# Mutating a minibinder against a DUF1317 family protein

The target was a DUF1317 family protein from Budviciaceae.

Target sequence: MKSSHDKITVGLVTLPYSQISAGWITPDRRIIKNPIAAQNHAEKLNIQQSNKWEQYEKDFLMLVAGEMSIGKIAEKLERTPADIRNMGKRIGAKFR

Starting minibinder: MSPEEKEIERLKEEYLELAEEIQRLAEGSPFRIAYKIGNFVKTKDPTVEELKFFVKILKDLLEEVKAQ

Modelled complex:
């Protein structure tokens, strides 16, 4: 009987399978041996990557932060005001 | 010229025309936004995605300025 498994793919995320470790490798190099837990982890990672900021969104935010309210920026980028505040803090945007 | 290159040129032309019109009509924040966005495209090689987004922003801003 073979015990090999295939990689797990969920949207933008792929977790390769290691025969040596008998489990799926996460992007931070941990091993998940339970296939249900590996699938759930891939699903969570896919949600995180799907919300990833594109460069043009960061460029827009930086260009308008002092001129446009956080609420309006959130509307234009189709993100939450909390996401706008958090990204602004990361890139050094100064809100009005 | 490829279809993508023609689309980039069209979008750049539209982009600059919108920014100039807003700057002719507006003062304050709308003027400064249009100025910053207009200068951004002159110093960068924007993608089609970036151009489409900024054109939409400028169209919305122009409509707001005209409605005042």
């Amino acid at each position: 009987m073979k015990s090999s498994h295939d990689k797990i793919t969920v949207g933008l995320v792929t977790l390769p399978y290691s025969q040596i470790s008998a489990g799926w490798i996460t992007p931070d190099r941990r091993i998940i041996k339970n296939p249900i837990a590996a699938q759930n982890h891939a699903e969570k990672l896919n949600i995180q990557q799907s919300n990833k900021w594109e460069q043009y969104e960061k460029d827009f935010l930086m260009l308008v932060a002092g001129e446009m309210s956080i609420g309006k920026i959130a509307e234009k980028l189709e993100r939450t005001p909390a996401d706008i505040r958090n990204m602004g803090k990361r890139i050094g945007a100064k809100f009005r | 010229m490829s279809p993508e290159e023609k689309e980039i040129e069209r979008l750049k032309e539209e982009y600059l025309e919108l920014a100039e019109e807003i700057q002719r009509l507006a003062e304050g924040s709308p003027f400064r936004i249009a100025y910053k966005i207009g200068n951004f495209v002159k110093t960068k090689d924007p993608t089609v995605e970036e151009l489409k987004f900024f054109v939409k922003i400028l169209k919305d801003l122009l409509e707001e300025v005209k409605a005042q």

Nothing here was measured experimentally: the structures and the effects on binding are all computational predictions.

## Step 1: S29R

The binder mutation S29R was predicted to diminish binding sharply. In the starting design, S29 on the binder's second helix made a hydrogen bond to E67 in a target loop. Arginine might seem a natural partner for glutamate, but it found no stable contact, and the binder shifted on the target. The long side chain may have been hard to accommodate there. The starting design remained the parent sequence.

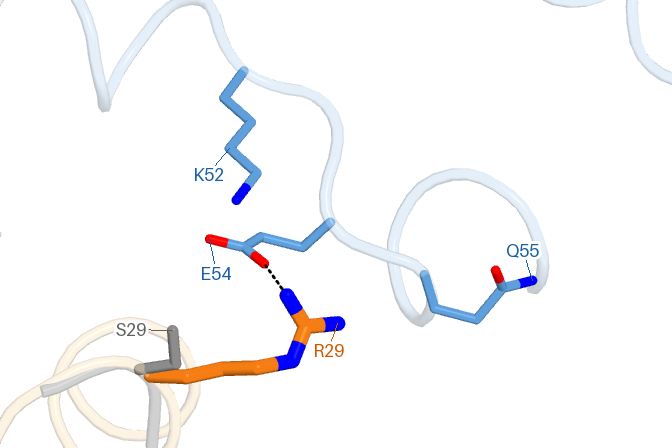
S29R with target K52, E54 and Q55, showing the old binder laid onto the new pose, with the old side chain gray, the new one orange and target residues blue. In every panel, a dashed line is a polar contact in that particular model; the text counts only contacts that most of the models share.

## Step 2: R32K, E49Q, E50R and D60G

Together, R32K, E49Q, E50R and D60G were predicted to be deleterious. On the binder's third helix, Q49 and R50 still lay against target Y56 and no longer placed negative charges near target E54 and D59. However, the lysine at binder position 32 touched target E67 without the arginine's salt bridge, and glycine at binder position 60 gave up the salt bridge to target K76. These losses, along with glycine's poor helix propensity, may have outweighed the relief from repulsion. The set was dropped.

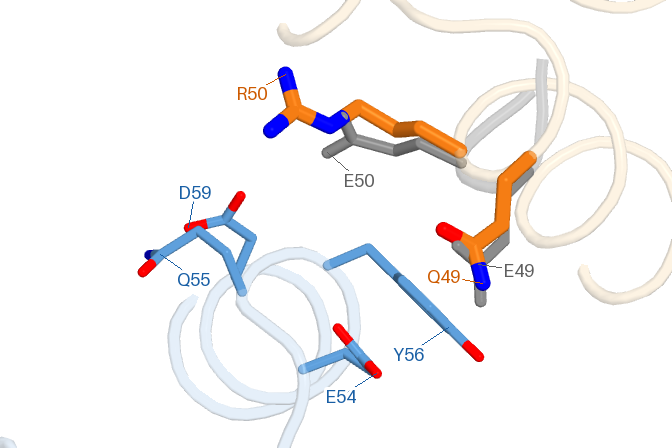
E50R and E49Q with target E54, Q55, Y56 and D59.

## Step 3: S29N, R32N, E50H and E64D

The combination of S29N, R32N, E50H and E64D was expected to reduce affinity. Both new asparagines formed hydrogen bonds to target E67, N29 also reached target R96, and binder H50 stayed against target Y56. Yet binder position 32 lost its salt bridge, and the shorter aspartate at position 64 only grazed target K72, with which the glutamate had paired. The new hydrogen bonds apparently did not cover the costs, and the parent was kept.

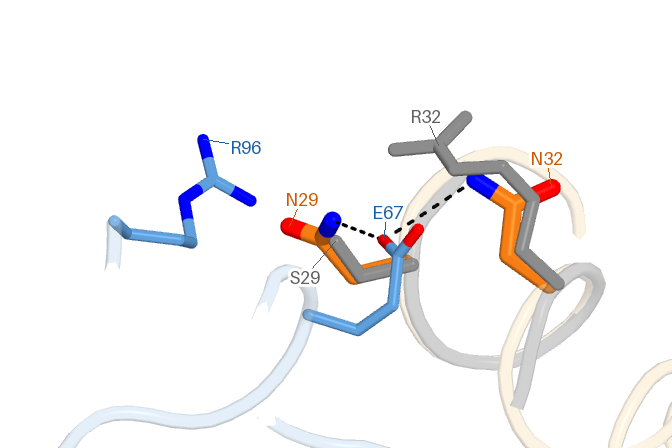
S29N and R32N with target E67 and R96.

## Step 4: E49K

On its own, E49K was predicted to boost binding. The binder's glutamate had rested against target Y56 while sitting close to the like charge of target E54. Lysine preserved the contact with the tyrosine and formed a salt bridge with E54. Turning a repulsion into an attraction without sacrificing packing was the likely source of the gain. This variant became the parent sequence.

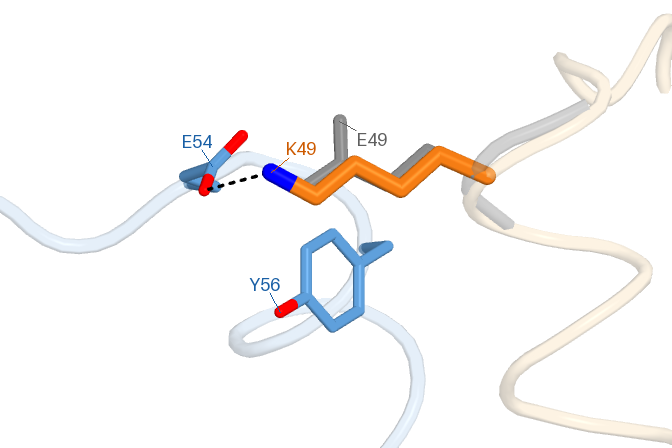
E49K with target E54 and Y56.

## Step 5: K36R

K36R was predicted to be neutral. On the binder's second helix, K36 already leaned on target L63 and formed a salt bridge with target E67. Arginine did both and lay more closely along E67, while binder I33 picked up a contact with target M68. The two basic residues seemed to fill much the same role, and the parent retained lysine.

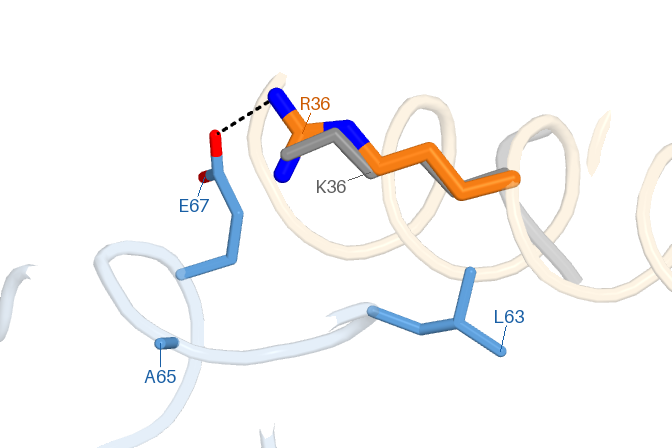
K36R with target L63, A65 and E67.

## Step 6: K36R, T47S, E50G and D60E

When K36R was joined by T47S, E50G and D60E, the set was expected to enhance affinity. This time binder R36 formed hydrogen bonds to the backbone of target M62 and L63 in place of the salt bridge to E67. Glycine at binder position 50 gave up most contact with target Y56 but removed an acid from beside target D59. Binder E60 maintained the salt bridge to target K76, and loop position 47 had no lasting target contact before or after. Binder K49 also settled against target E54, and binder F53 against target K76.

Since K36R alone had been neutral, the gain presumably needed at least one of its companions. Relief of repulsion near target D59 was a plausible contributor, though it was not isolated. All four mutations entered the parent sequence.

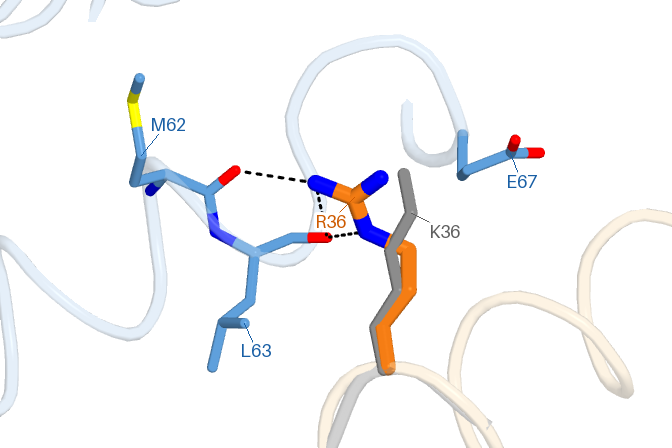
K36R with target M62, L63 and E67.

## Step 7: K49R

The conservative mutation K49R was predicted to diminish binding. Arginine kept the salt bridge to target E54 and the contact with target Y56, but lacked lysine's close packing against E54. Contacts also changed along the binder's second helix: S29 lost its hydrogen bond to target E67, and R36 lost its bond to the M62 backbone and its packing against L63. New contacts with target E67 and M68 evidently did not compensate. Positive charge alone thus seemed insufficient to define the best residue at position 49, and lysine stayed.

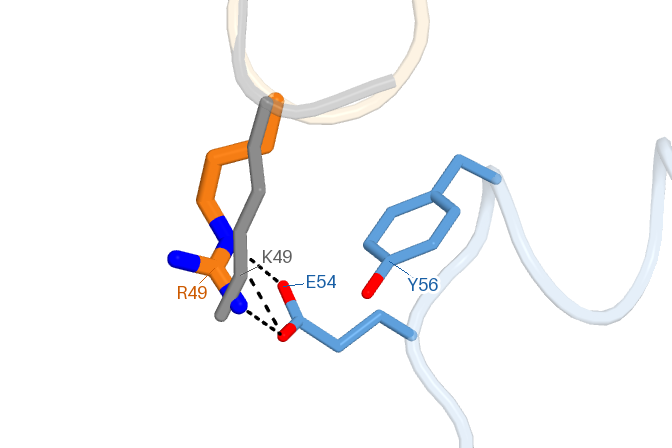
K49R with target E54 and Y56.

## Step 8: K49E, I57F, E60Q and E64K

Four mutations on the third helix, K49E, I57F, E60Q and E64K, were predicted to be strongly deleterious. Binder F57 retained the isoleucine's contacts with target F60 and K76 and added M68. The other changes, however, removed the salt bridges from binder positions 49, 60 and 64 to target E54, K76 and K72, respectively, and the binder moved to a different pose. Loss of charge complementarity along the helix was a likely cause, leaving the effect of F57 itself unknown. None was retained.

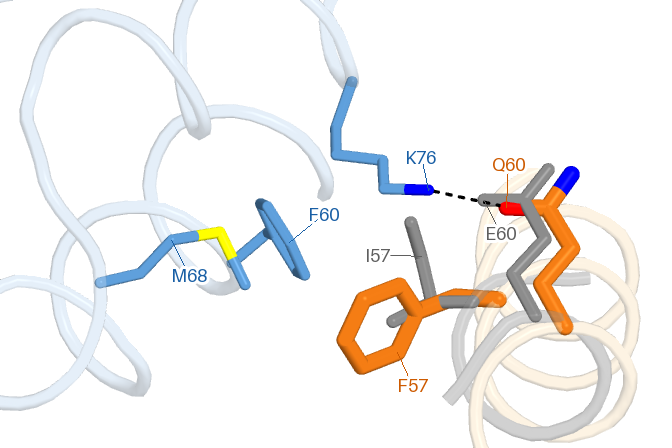
I57F and E60Q with target F60, M68 and K76.

## Step 9: S29H, I33K, I37Y and F40W

A large drop in affinity was expected from S29H, I33K, I37Y and F40W, all on the second helix. Binder H29 lost the serine's hydrogen bond to target E67. Binder K33 gained a salt bridge to that glutamate, while neighboring R32 ceased to lie against it. Binder Y37 made no persistent contact where isoleucine had brushed target L63 and V64, and binder W40 touched target D59 but lost L63. Poorer coverage of this hydrophobic surface may have mattered more than the added ion pair. The parent was unchanged.

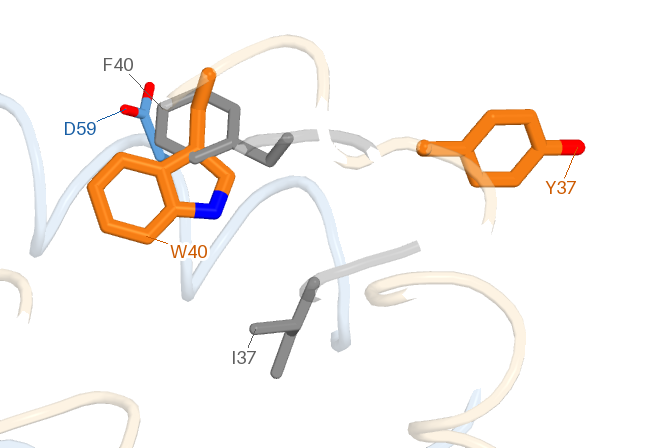
F40W and I37Y with target D59, showing the old binder laid onto the new pose.

## Step 10: S29P and I37F

The pair S29P and I37F was predicted to be beneficial. Where the binder's isoleucine had only skimmed the target helix, F37 nestled against target F60, L63 and V64. Binder P29 gave up the hydrogen bond to target E67, although proline can suit the start of a helix. Elsewhere, binder I33 reached target M68, binder R36 bonded to the backbone of target A65, and binder F54 exchanged target L63 for Y56. Better filling of the hydrophobic patch offered the simplest explanation, but proline's share was not separated. Both mutations passed into the parent sequence.

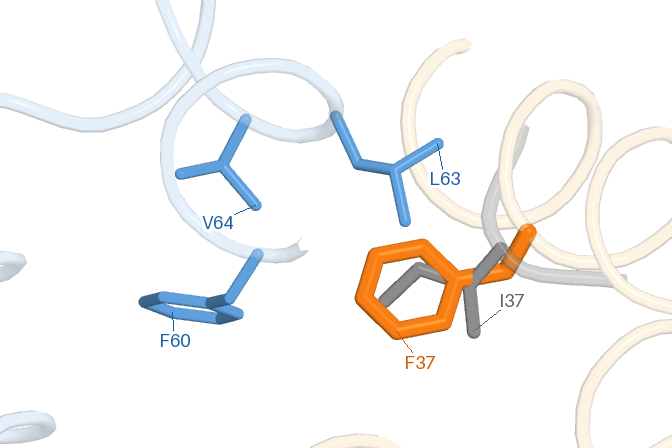
I37F with target F60, L63 and V64.

## Step 11: E20R, R36K, F37L and G50E

Introducing E20R, R36K, F37L and G50E was predicted to diminish binding. Position 20, on the binder's first helix, had no stable target contact in either form. Binder K36 kept a salt bridge to target E67 but lacked arginine's backbone hydrogen bonds, and binder L37 reached L63 without covering target F60 or V64. Binder E50 regained contact with target Y56 while putting a negative charge back beside target D59. Despite some new packing by binder I33 and F54, the smaller residue at 37 and the renewed repulsion were both plausible liabilities. The set was discarded.

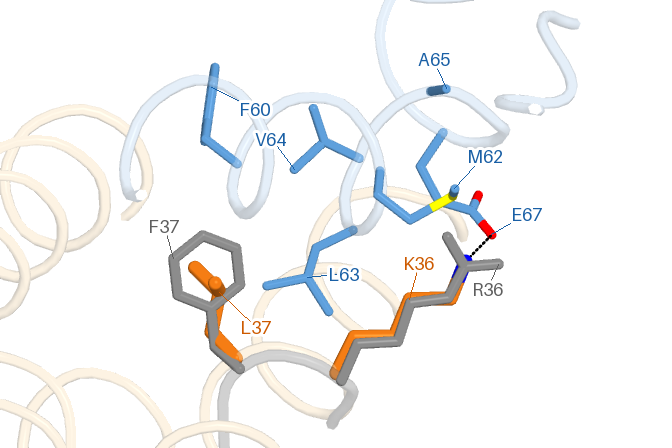
R36K and F37L with target F60, M62, L63, V64, A65 and E67.

## Step 12: R32K and E60P

R32K with E60P was expected to reduce affinity. Binder K32 preserved both the packing and the salt bridge with target E67, whereas binder P60 lost the salt bridge to target K76. Proline also lacks the backbone NH needed within a helix, making E60P the more likely source of the loss. Neither mutation was carried forward.

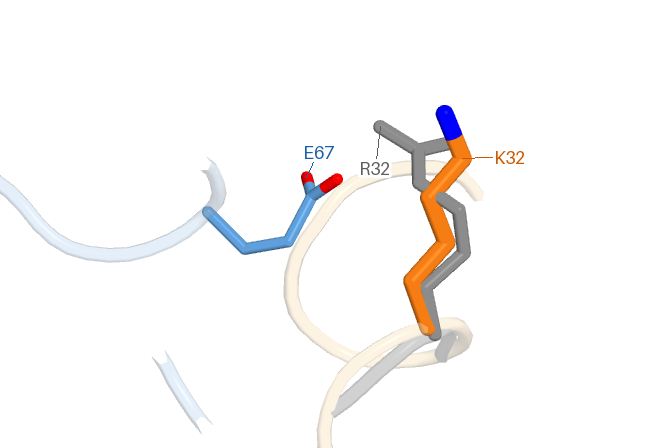
R32K with target E67.

## Step 13: R32Y

R32Y was expected to leave affinity essentially unchanged. The binder's tyrosine lay against target E67 as arginine had, but could not form a salt bridge. That ion pair therefore appeared dispensable in this parent, at least when a large side chain maintained the contact. Arginine was kept.

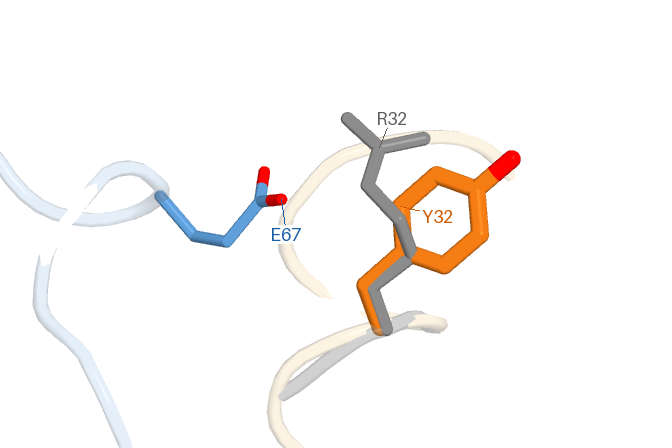
R32Y with target E67.

## Step 14: F37H

The single mutation F37H was predicted to be deleterious. The binder's histidine touched target L63 but lost F60 and V64, and a new contact between binder F54 and target L63 did not make up the difference. A smaller, more polar ring was probably a poor match for this nonpolar patch. This comparison isolated the predicted advantage of phenylalanine over histidine, and F37 remained.

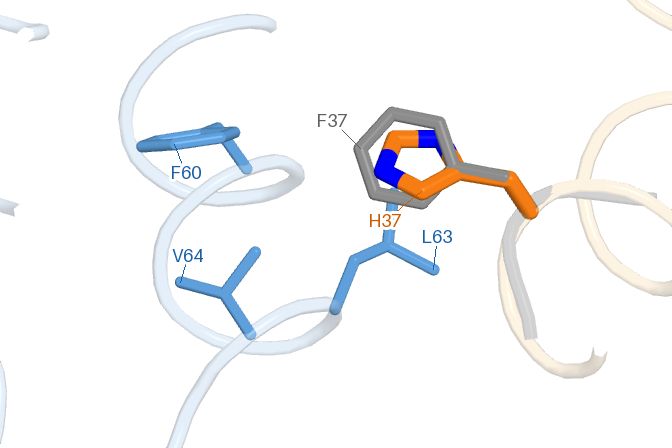
F37H with target F60, L63 and V64.

## Step 15: R32H and F53L

Binding was predicted to diminish with R32H and F53L. Binder H32 stayed against target E67, trading the salt bridge for a hydrogen bond. On the third helix, binder F53 had spanned target Y56, F60, K76 and L77, whereas leucine reached only Y56. Binder I33 gained a contact with target V64. Because position 32 had already tolerated the loss of its charge, the reduced packing at 53 was the likelier cause. The parent stood.

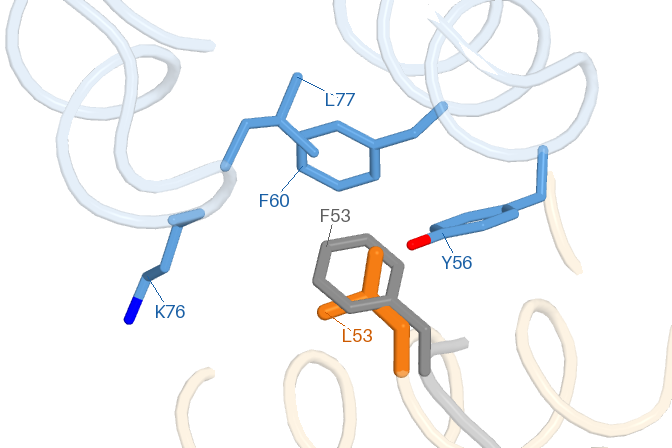
F53L with target Y56, F60, K76 and L77.

## Step 16: F40Y

F40Y was predicted to have little effect on binding. The binder's ring still rested on target D59 and L63, and the new hydroxyl allowed a hydrogen bond to D59. Such a bond competes with hydration of both partners, which may explain the lack of a net gain. The parent kept phenylalanine.

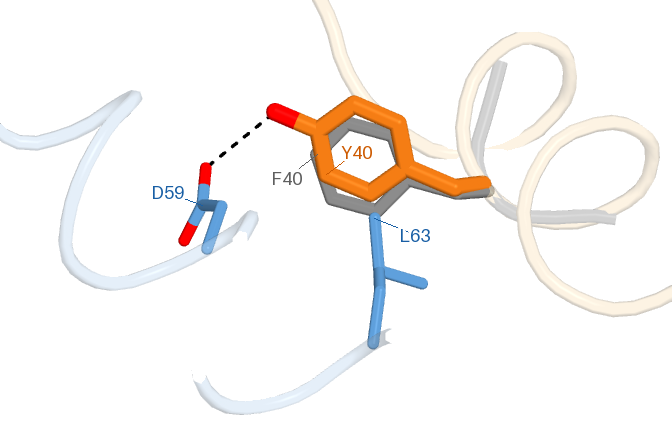
F40Y with target D59 and L63.

## Step 17: R36I

R36I was predicted to be neutral. Isoleucine maintained the binder's contact with target L63 but gave up the hydrogen bonds to the L63 and A65 backbone and the salt bridge to E67. Binder I33 also lost touch with target M68. The contacts did not explain why so much could go at so little cost, although packing against L63 was common to lysine, arginine and isoleucine. R36 stayed in the parent.

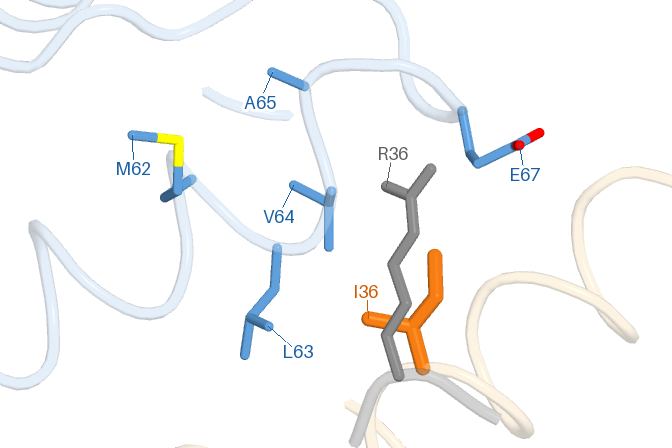
R36I with target M62, L63, V64, A65 and E67.

## Step 18: I33R and K49N

Combining I33R and K49N was expected to reduce affinity greatly. Binder R33 formed a salt bridge with target E67 but lost the isoleucine's contact with M68. Meanwhile, binder R32 lost its hold on E67, and binder R36 its hydrogen bond to the target L63 backbone. Binder N49 still touched target Y56 but no longer paired with E54. The new arginine seemed to displace an existing interaction just as another was removed, though the two mutations' costs could not be separated. Both were rejected.

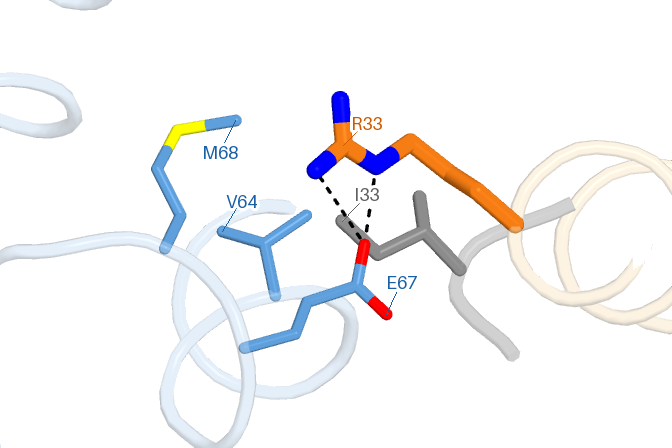
I33R with target V64, E67 and M68.

## The final design

The best design was the parent sequence established in step 10, carrying S29P, K36R, I37F, T47S, E49K, E50G and D60E. It was predicted to bind far better than the starting design, and its interface was modelled with confidence.

Final sequence: MSPEEKEIERLKEEYLELAEEIQRLAEGPPFRIAYRFGNFVKTKDPSVKGLKFFVKILKELLEEVKAQ

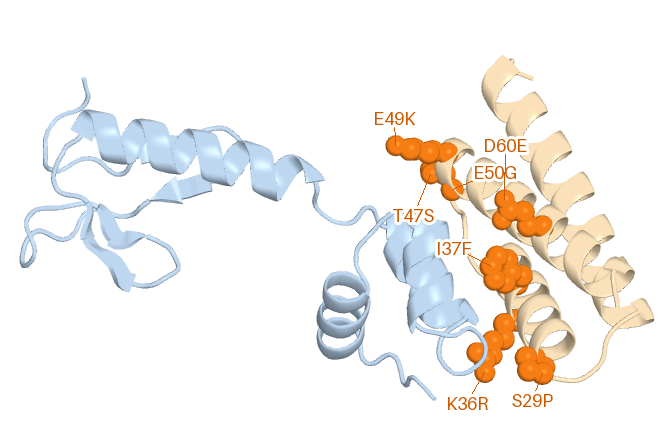
The final complex, with the target pale blue, the binder pale orange and the side chains that differ from the start shown as orange spheres.

## What the target wanted from a binder

The predictions favored a hydrophobic center, with phenylalanine at binder position 37 covering target F60, L63 and V64, and phenylalanine at 53 spanning target Y56, F60, K76 and L77. Binder I33, F40, F54 and I57 completed this surface, and tyrosine served equally well at 40. Around it, the favored designs placed lysine at binder position 49 against target E54, acids at 60 and 64 opposite target K76 and K72, and no acid at 50 beside target D59. Binder positions 32 and 36 were more permissive, accepting tyrosine and isoleucine, respectively, in place of arginine.

The predictions disfavored arginine at binder position 29, arginine in place of lysine at 49, and histidine at 37. Evidence from combined mutations also argued against shrinking the rings at 37 and 53, placing a basic residue at 33, and putting glycine or proline at 60. Overall, they favored covering the target's nonpolar patch and matching the charges around it over adding further polar contacts to target E67.